User: The target is a bacterial short-chain dehydrogenase/reductase (SDR): MELAQTGITVNAVAPGPVETEMFRRNTPAGSEAEARFLAMIPMRRFGKPDEIAAAVEFLLSEEAAFITGQTLFVDGGGSIGTISN

The starting design is an 84-residue minibinder: SNYPFLFVVARLPNSPDKVPVFVFPRREDGSLVKAVAYRGKEKYSEEEKEDLKRQIKRHLVEVLGVEDEDEVDFSELGLEDLFQ

A model of the two together, with the target as the first chain:
Amino acid sequence: MELAQTGITVNAVAPGPVETEMFRRNTPAGSEAEARFLAMIPMRRFGKPDEIAAAVEFLLSEEAAFITGQTLFVDGGGSIGTISN
Amino acid sequence: SNYPFLFVVARLPNSPDKVPVFVFPRREDGSLVKAVAYRGKEKYSEEEKEDLKRQIKRHLVEVLGVEDEDEVDFSELGLEDLFQ
Repeated sequence: MELAQTGITVNAVAPGPVETEMFRRNTPAGSEAEARFLAMIPMRRFGKPDEIAAAVEFLLSEEAAFITGQTLFVDGGGSIGTISN
Repeated sequence: SNYPFLFVVARLPNSPDKVPVFVFPRREDGSLVKAVAYRGKEKYSEEEKEDLKRQIKRHLVEVLGVEDEDEVDFSELGLEDLFQ
């Protein structure tokens, strides 16, 4: 049962830790919690809300018309596992 | 594992001003909480509605790891009225 001929695509974006007010309330700069999060992110920084929005906007664009059924992890490399431990 | 939100993004080529984005907060066990939907003005064809429902359901099944698409309850996720 296939309806791909409508041209509709459906994808997911899975953000890693993103620097929001709520996130910083629970993860203060310089804290041990911050260090633990950063250790799990190869890029060693948190994402920005605008970076998540950009991924969503790309998946909504005509240039992404051949992409469907995918999950895009926007996480600074966190989904590839930890570098240590 | 530690992805507290899942954004499900649909693109409708015949209605480019419609941007259905569904935000699913995730529980610690990976299951989904009721969706928050963002969408523009709605004039989906019946074919578009059926395709959207099927693709969203199938994608959520894959994310949730369930064995049966019928285990996904759109009413519990807050989606049943989105396609009226």

How does it sit on the target?

Model: Its first strand pairs with a target strand, with backbone hydrogen bonds from binder Phe7, Val9 and Arg11 to target Val13, Asn11 and Thr9. At one end, binder Tyr3 lies against target Pro15 and Phe73 and hydrogen-bonds to Asp75 and the Ser79 backbone. At the other, a binder loop and the first helix surround target Ile8. All structures and binding effects here are computed, and only experiments could confirm them.

User: What do the binder replacements Phe7Ile, Val8Ile and Val19Asp do?

Model: They are predicted to improve binding greatly, and this becomes the template, the best design so far on which later steps build. Binder Ile7 keeps its backbone bond but rests on target Val13 and Pro15 instead of Ile52. Its branched side chain may suit the strand, though it cannot take sole credit. Binder position 8 stays marginal, and 19 still touches target Leu60.

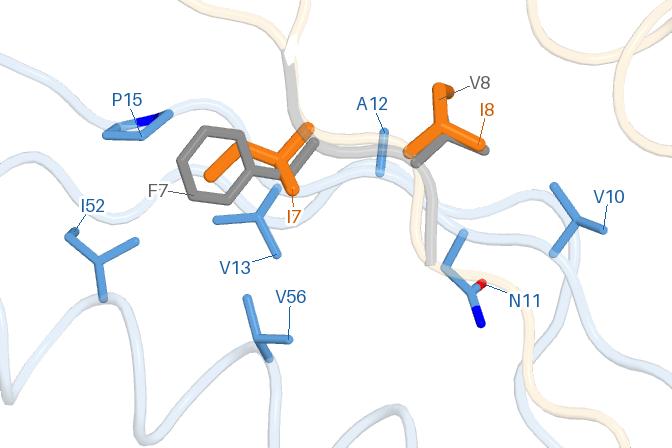
Phe7Ile and Val8Ile near target Val13, Pro15 and Ile52, with old side chains gray, new ones orange and target residues blue. Here and below, any dashes link polar atoms that lie close in one sampled model; the text goes by what most predictions agree on, which may be fewer bonds.

User: What about Tyr3Leu, Val9Glu and Arg26Lys?

Model: This variant is far inferior by the score and cannot be placed reliably. Binder Val9 sits against target Val56, Leu59 and Leu60, where a charge is probably costly, and leucine cannot make Tyr3's side-chain hydrogen bonds.

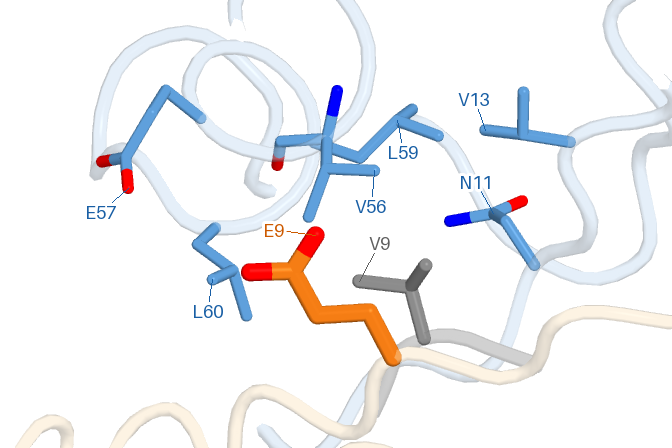
Val9Glu, overlaid on the template's pose, near target Val56, Leu59 and Leu60.

User: And Asn2Leu, Arg11His and Gln55Thr?

Model: The modelled interaction gets weaker. Binder His11 bonds to target Glu62 but loses the Ser61 backbone, while the shorter binder Thr55 loses hydrogen bonds to target Ile8 and Thr68. These losses may outweigh binder Leu2's new packing against target Pro17 and Met40.

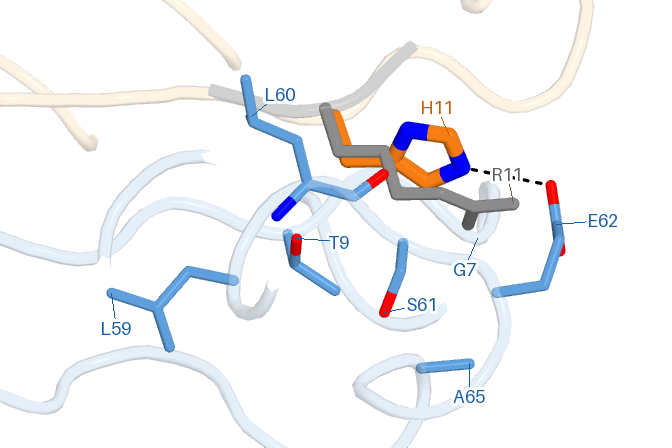
Arg11His beside target Leu60, Ser61 and Glu62.

User: How do Tyr3Trp, Phe5Asp and Arg26Ala fare?

Model: They underperform severely in silico. Binder Trp3 lies toward target Val18, Thr20 and Ile52, without tyrosine's bonds to target Asp75 and Ser79, which suggests that a larger ring is no substitute. Binder position 5 remains peripheral, and 26 stays off the interface.

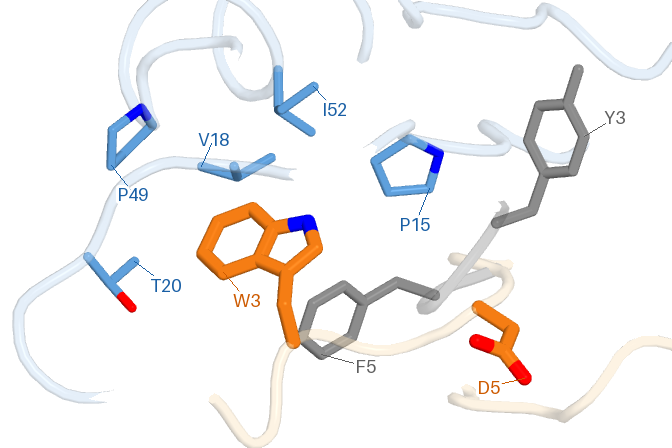
Tyr3Trp and Phe5Asp near target Pro15, Val18 and Ile52, with the old binder overlaid on the new pose.

User: What happens with Leu6Lys, Glu48Trp and Ile56Leu?

Model: The step is predicted to be strongly deleterious. The original residues touch target Ala12, Ile8 and Val10, respectively. Added charge or bulk might disturb that nonpolar surface, but the variant's placement is too uncertain to tell.

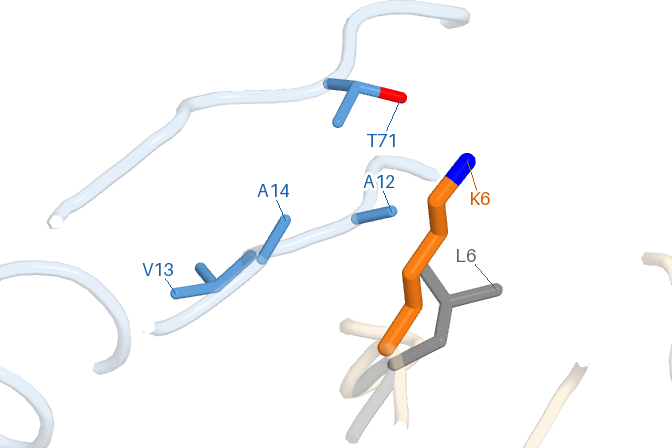
Leu6Lys near target Ala12, Ala14 and Thr71.

User: And Val9Ile, Ala10Met and Glu47Gln?

Model: They are predicted to impair binding greatly. Binder Ile9 adds contacts with target Ala12 and Val13, and binder Met10 reaches target Val10. However, binder positions 47 and 51 let go of target Thr6, so extra bulk on the strand may be displacing the helix.

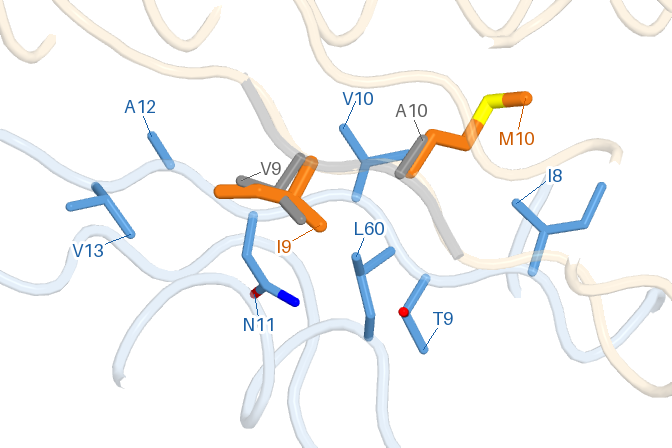
Val9Ile and Ala10Met near target Val10, Val13 and Leu60.

User: What of Pro13Glu, Asp51His and Ile56Leu?

Model: The modelled interaction gets much weaker. Binder position 13 leaves target Gly7 and Ile8, position 51 loses its hydrogen bond to target Thr6, and position 56 leaves target Val10. The enclosure around target Ile8 appears to loosen.

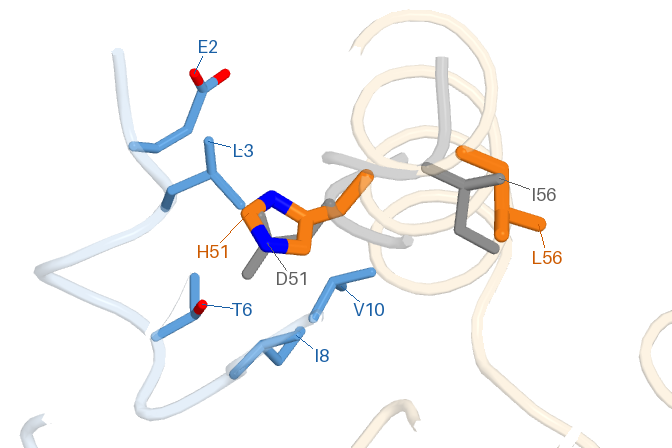
Asp51His and Ile56Leu near target Thr6, Ile8 and Val10.

User: Suppose the step is Asn2Leu, Tyr3Asn and Ala10Leu?

Model: By the score, it is far inferior. Binder Asn3 only grazes the tyrosine's site and makes neither of its hydrogen bonds. The new leucines find partners, including target Met40 and Val10, but apparently cannot compensate.

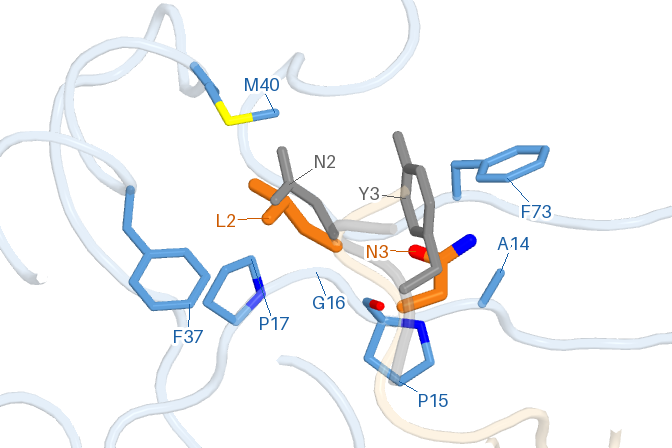
Tyr3Asn and Asn2Leu near target Pro15, Met40 and Phe73.

User: How about Ile8Thr, Val9Met and Leu12Thr?

Model: This design underperforms by a wide margin in silico. Binder Thr8 stays marginal and Thr12 still touches target Ile8. Binder Met9 covers more of the target strand, yet the helix loses packing against target Thr6, Ile8 and Val10. As with Val9Ile, crowding is a possible cause.

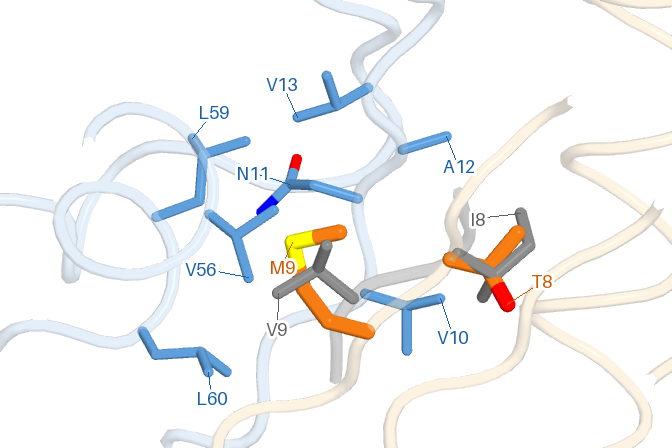
Val9Met and Ile8Thr near target Asn11, Val56 and Leu60.

User: And Asn2Ser, Pro4Asn and Pro13Thr?

Model: They are predicted to be highly deleterious, and no dependable binding arrangement emerges. Proline restricts the backbone, so losing both may loosen the binder loops that present Tyr3 and cover target Gly7 and Ile8.

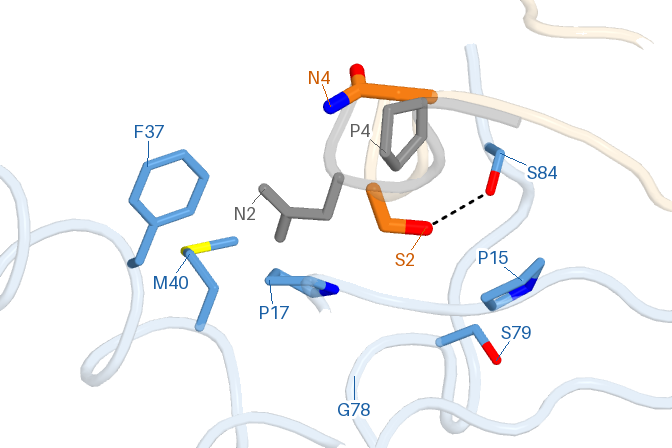
Asn2Ser and Pro4Asn near target Pro15, Pro17 and Met40.

User: What do Arg27Leu, His59Leu and Val63Asn do?

Model: This variant outperforms the template in silico and takes its place. Binder Leu59 gains nonpolar contact with target Val10, giving up histidine's contacts with target Ala12 and Gln70 and its hydrogen bond to Thr71. Binder Asn63 now bonds to that threonine, where valine made no lasting contact. Dividing packing and bonding between two residues may be the advantage. Binder Leu27 stays off the interface.

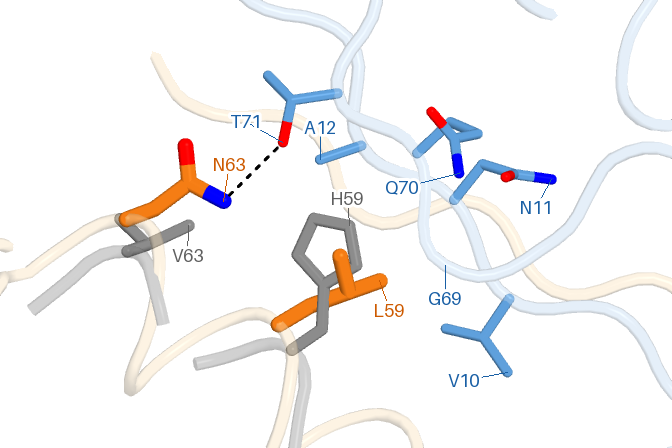
His59Leu and Val63Asn near target Val10, Gly69 and Thr71.

User: What follows from Pro4Leu, Ile8Lys and Arg11His?

Model: Binding is predicted to be severely impaired, with no trustworthy pose. Binder Ile8 touches target Ala12 in this template, so lysine would bring charge to a nonpolar contact. Histidine also lacks binder Arg11's reach, though neither explanation is isolated.

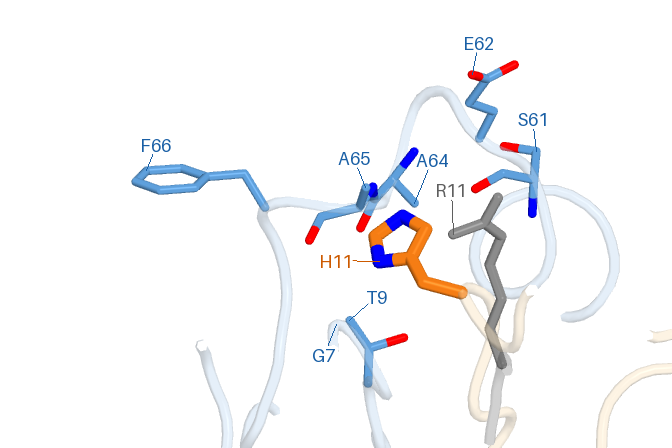
Arg11His, overlaid on the template's pose, near target Thr9, Ser61 and Glu62.

User: And Phe5Glu, Ile7Ala and Arg58Gln?

Model: The step is predicted to be neutral, so the template stays. Binder Ala7 loses side-chain packing but keeps its backbone bond to target Val13, and positions 5 and 58 still make little or no contact. Binder Tyr3 loses some packing too, perhaps offset by new contacts from binder Pro20 and Phe22 to target Leu60 and Val56.

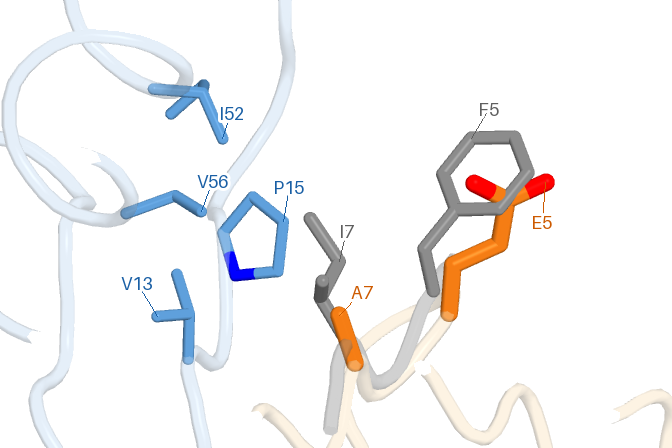
Ile7Ala and Phe5Glu near target Val13, Pro15 and Ile52.

User: What about Asn2Pro, Pro16Lys and Leu82Phe?

Model: The result is superior by the score and becomes the template. Binder Pro2 gives up contact with target Met40 and only brushes the loop from target Pro15 to Pro17. Neither of the other replacements holds onto the target, so the contacts do not explain the gain.

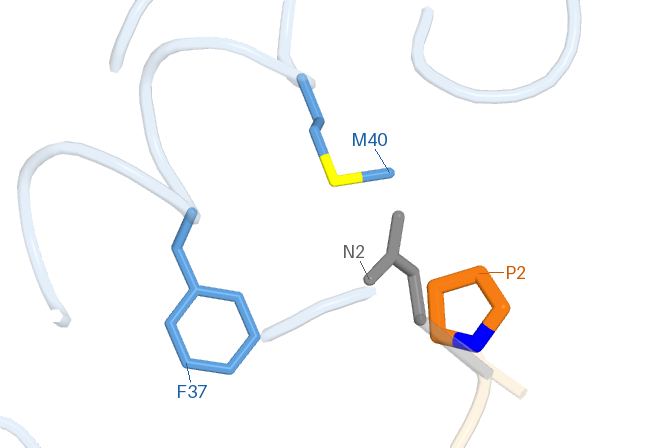
Asn2Pro near target Phe37 and Met40.

User: How do Leu12Phe, Val21Trp and Asp68Ser compare?

Model: The modelled interaction is about unchanged, and they are not carried forward. Binder Phe12 covers target Ile8 as leucine does, suggesting room for either. Binder Trp21 and Ser68 make no lasting contact.

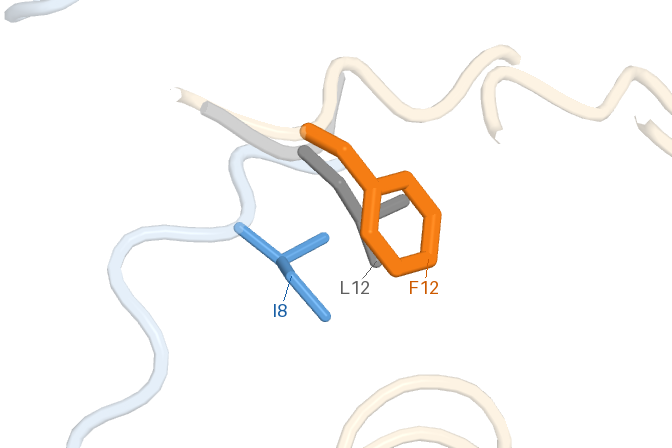
Leu12Phe beside target Ile8.

User: And Leu12Phe with Pro20Gly and Ser31Thr?

Model: That combination underperforms in silico. Binder Phe12 still touches target Ile8, but binder Asp51 loses its bond to target Thr6. Binder positions 20 and 31 lie off the interface. Since Phe12 is tolerated in the previous step, an indirect effect such as glycine's flexibility is plausible.

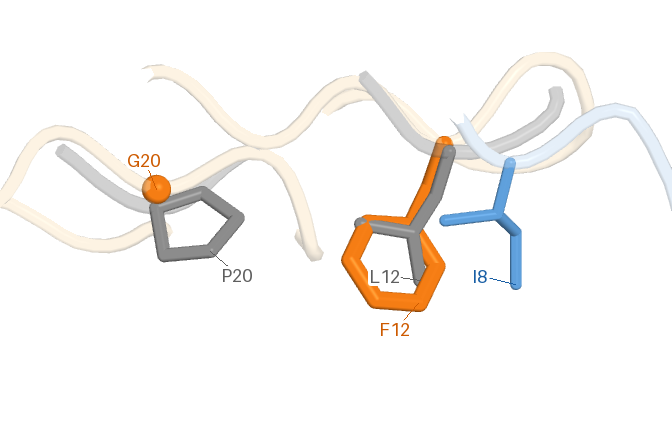
Leu12Phe and Pro20Gly with target Ile8.

User: What about Tyr3Leu, Arg11Leu and Gln55Ser?

Model: The modelled interaction becomes far weaker. Each position keeps some packing, but the side-chain hydrogen bonds disappear: from binder position 3 to target Asp75 and Ser79, from 11 to target Leu60 and Ser61, and from 55 to target Ile8 and Thr68. Packing alone seems insufficient.

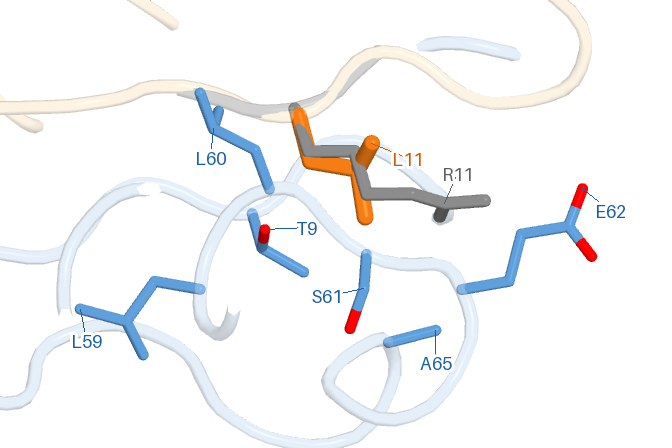
Arg11Leu near target Leu60, Ser61 and Glu62.

User: Which design is best overall?

Model: The one carrying Asn2Pro, Phe7Ile, Val8Ile, Pro16Lys, Val19Asp, Arg27Leu, His59Leu, Val63Asn and Leu82Phe. It is far superior to the start by the score, and its interface is confidently predicted: SPYPFLIIVARLPNSKDKDPVFVFPRLEDGSLVKAVAYRGKEKYSEEEKEDLKRQIKRLLVENLGVEDEDEVDFSELGLEDFFQ

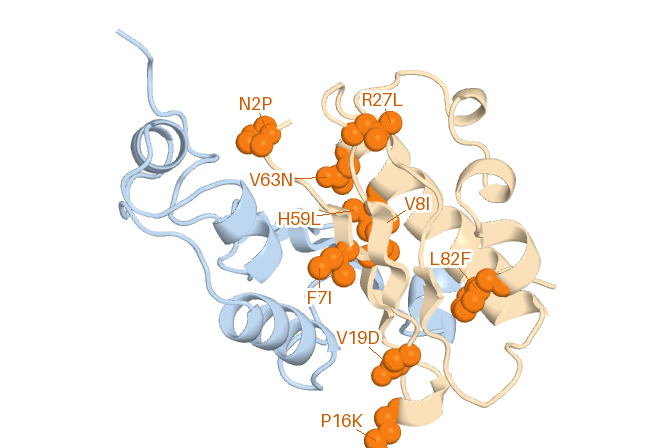
The final complex, with the target pale blue, the binder pale orange and side chains that differ from the start as orange spheres.

User: What does this target want from a binder?

Model: The predictions favor a strand paired through binder positions 7, 9 and 11. Position 7 appears tolerant in size, while 9 seems to need compact, nonpolar valine against target Val56 and Leu60. They also favor side chains that both pack and hydrogen-bond: binder Tyr3 at target Asp75, binder Arg11 at the target's Leu60 and Ser61 backbone, and binder Gln55 at target Ile8 and Thr68.

Target Ile8 is best kept covered by nonpolar binder residues at 12, 13 and 52, with binder Asp51 bonded to target Thr6. Farther along the helix, the favored pair is binder Leu59 against target Val10 and binder Asn63 bonded to target Thr71.

The predictions disfavor charge at binder positions 6, 8 and 9, extra bulk at 9 and 10, and loss of the prolines at 4 and 13. Because the replacements come in groups, each single-position preference remains an inference.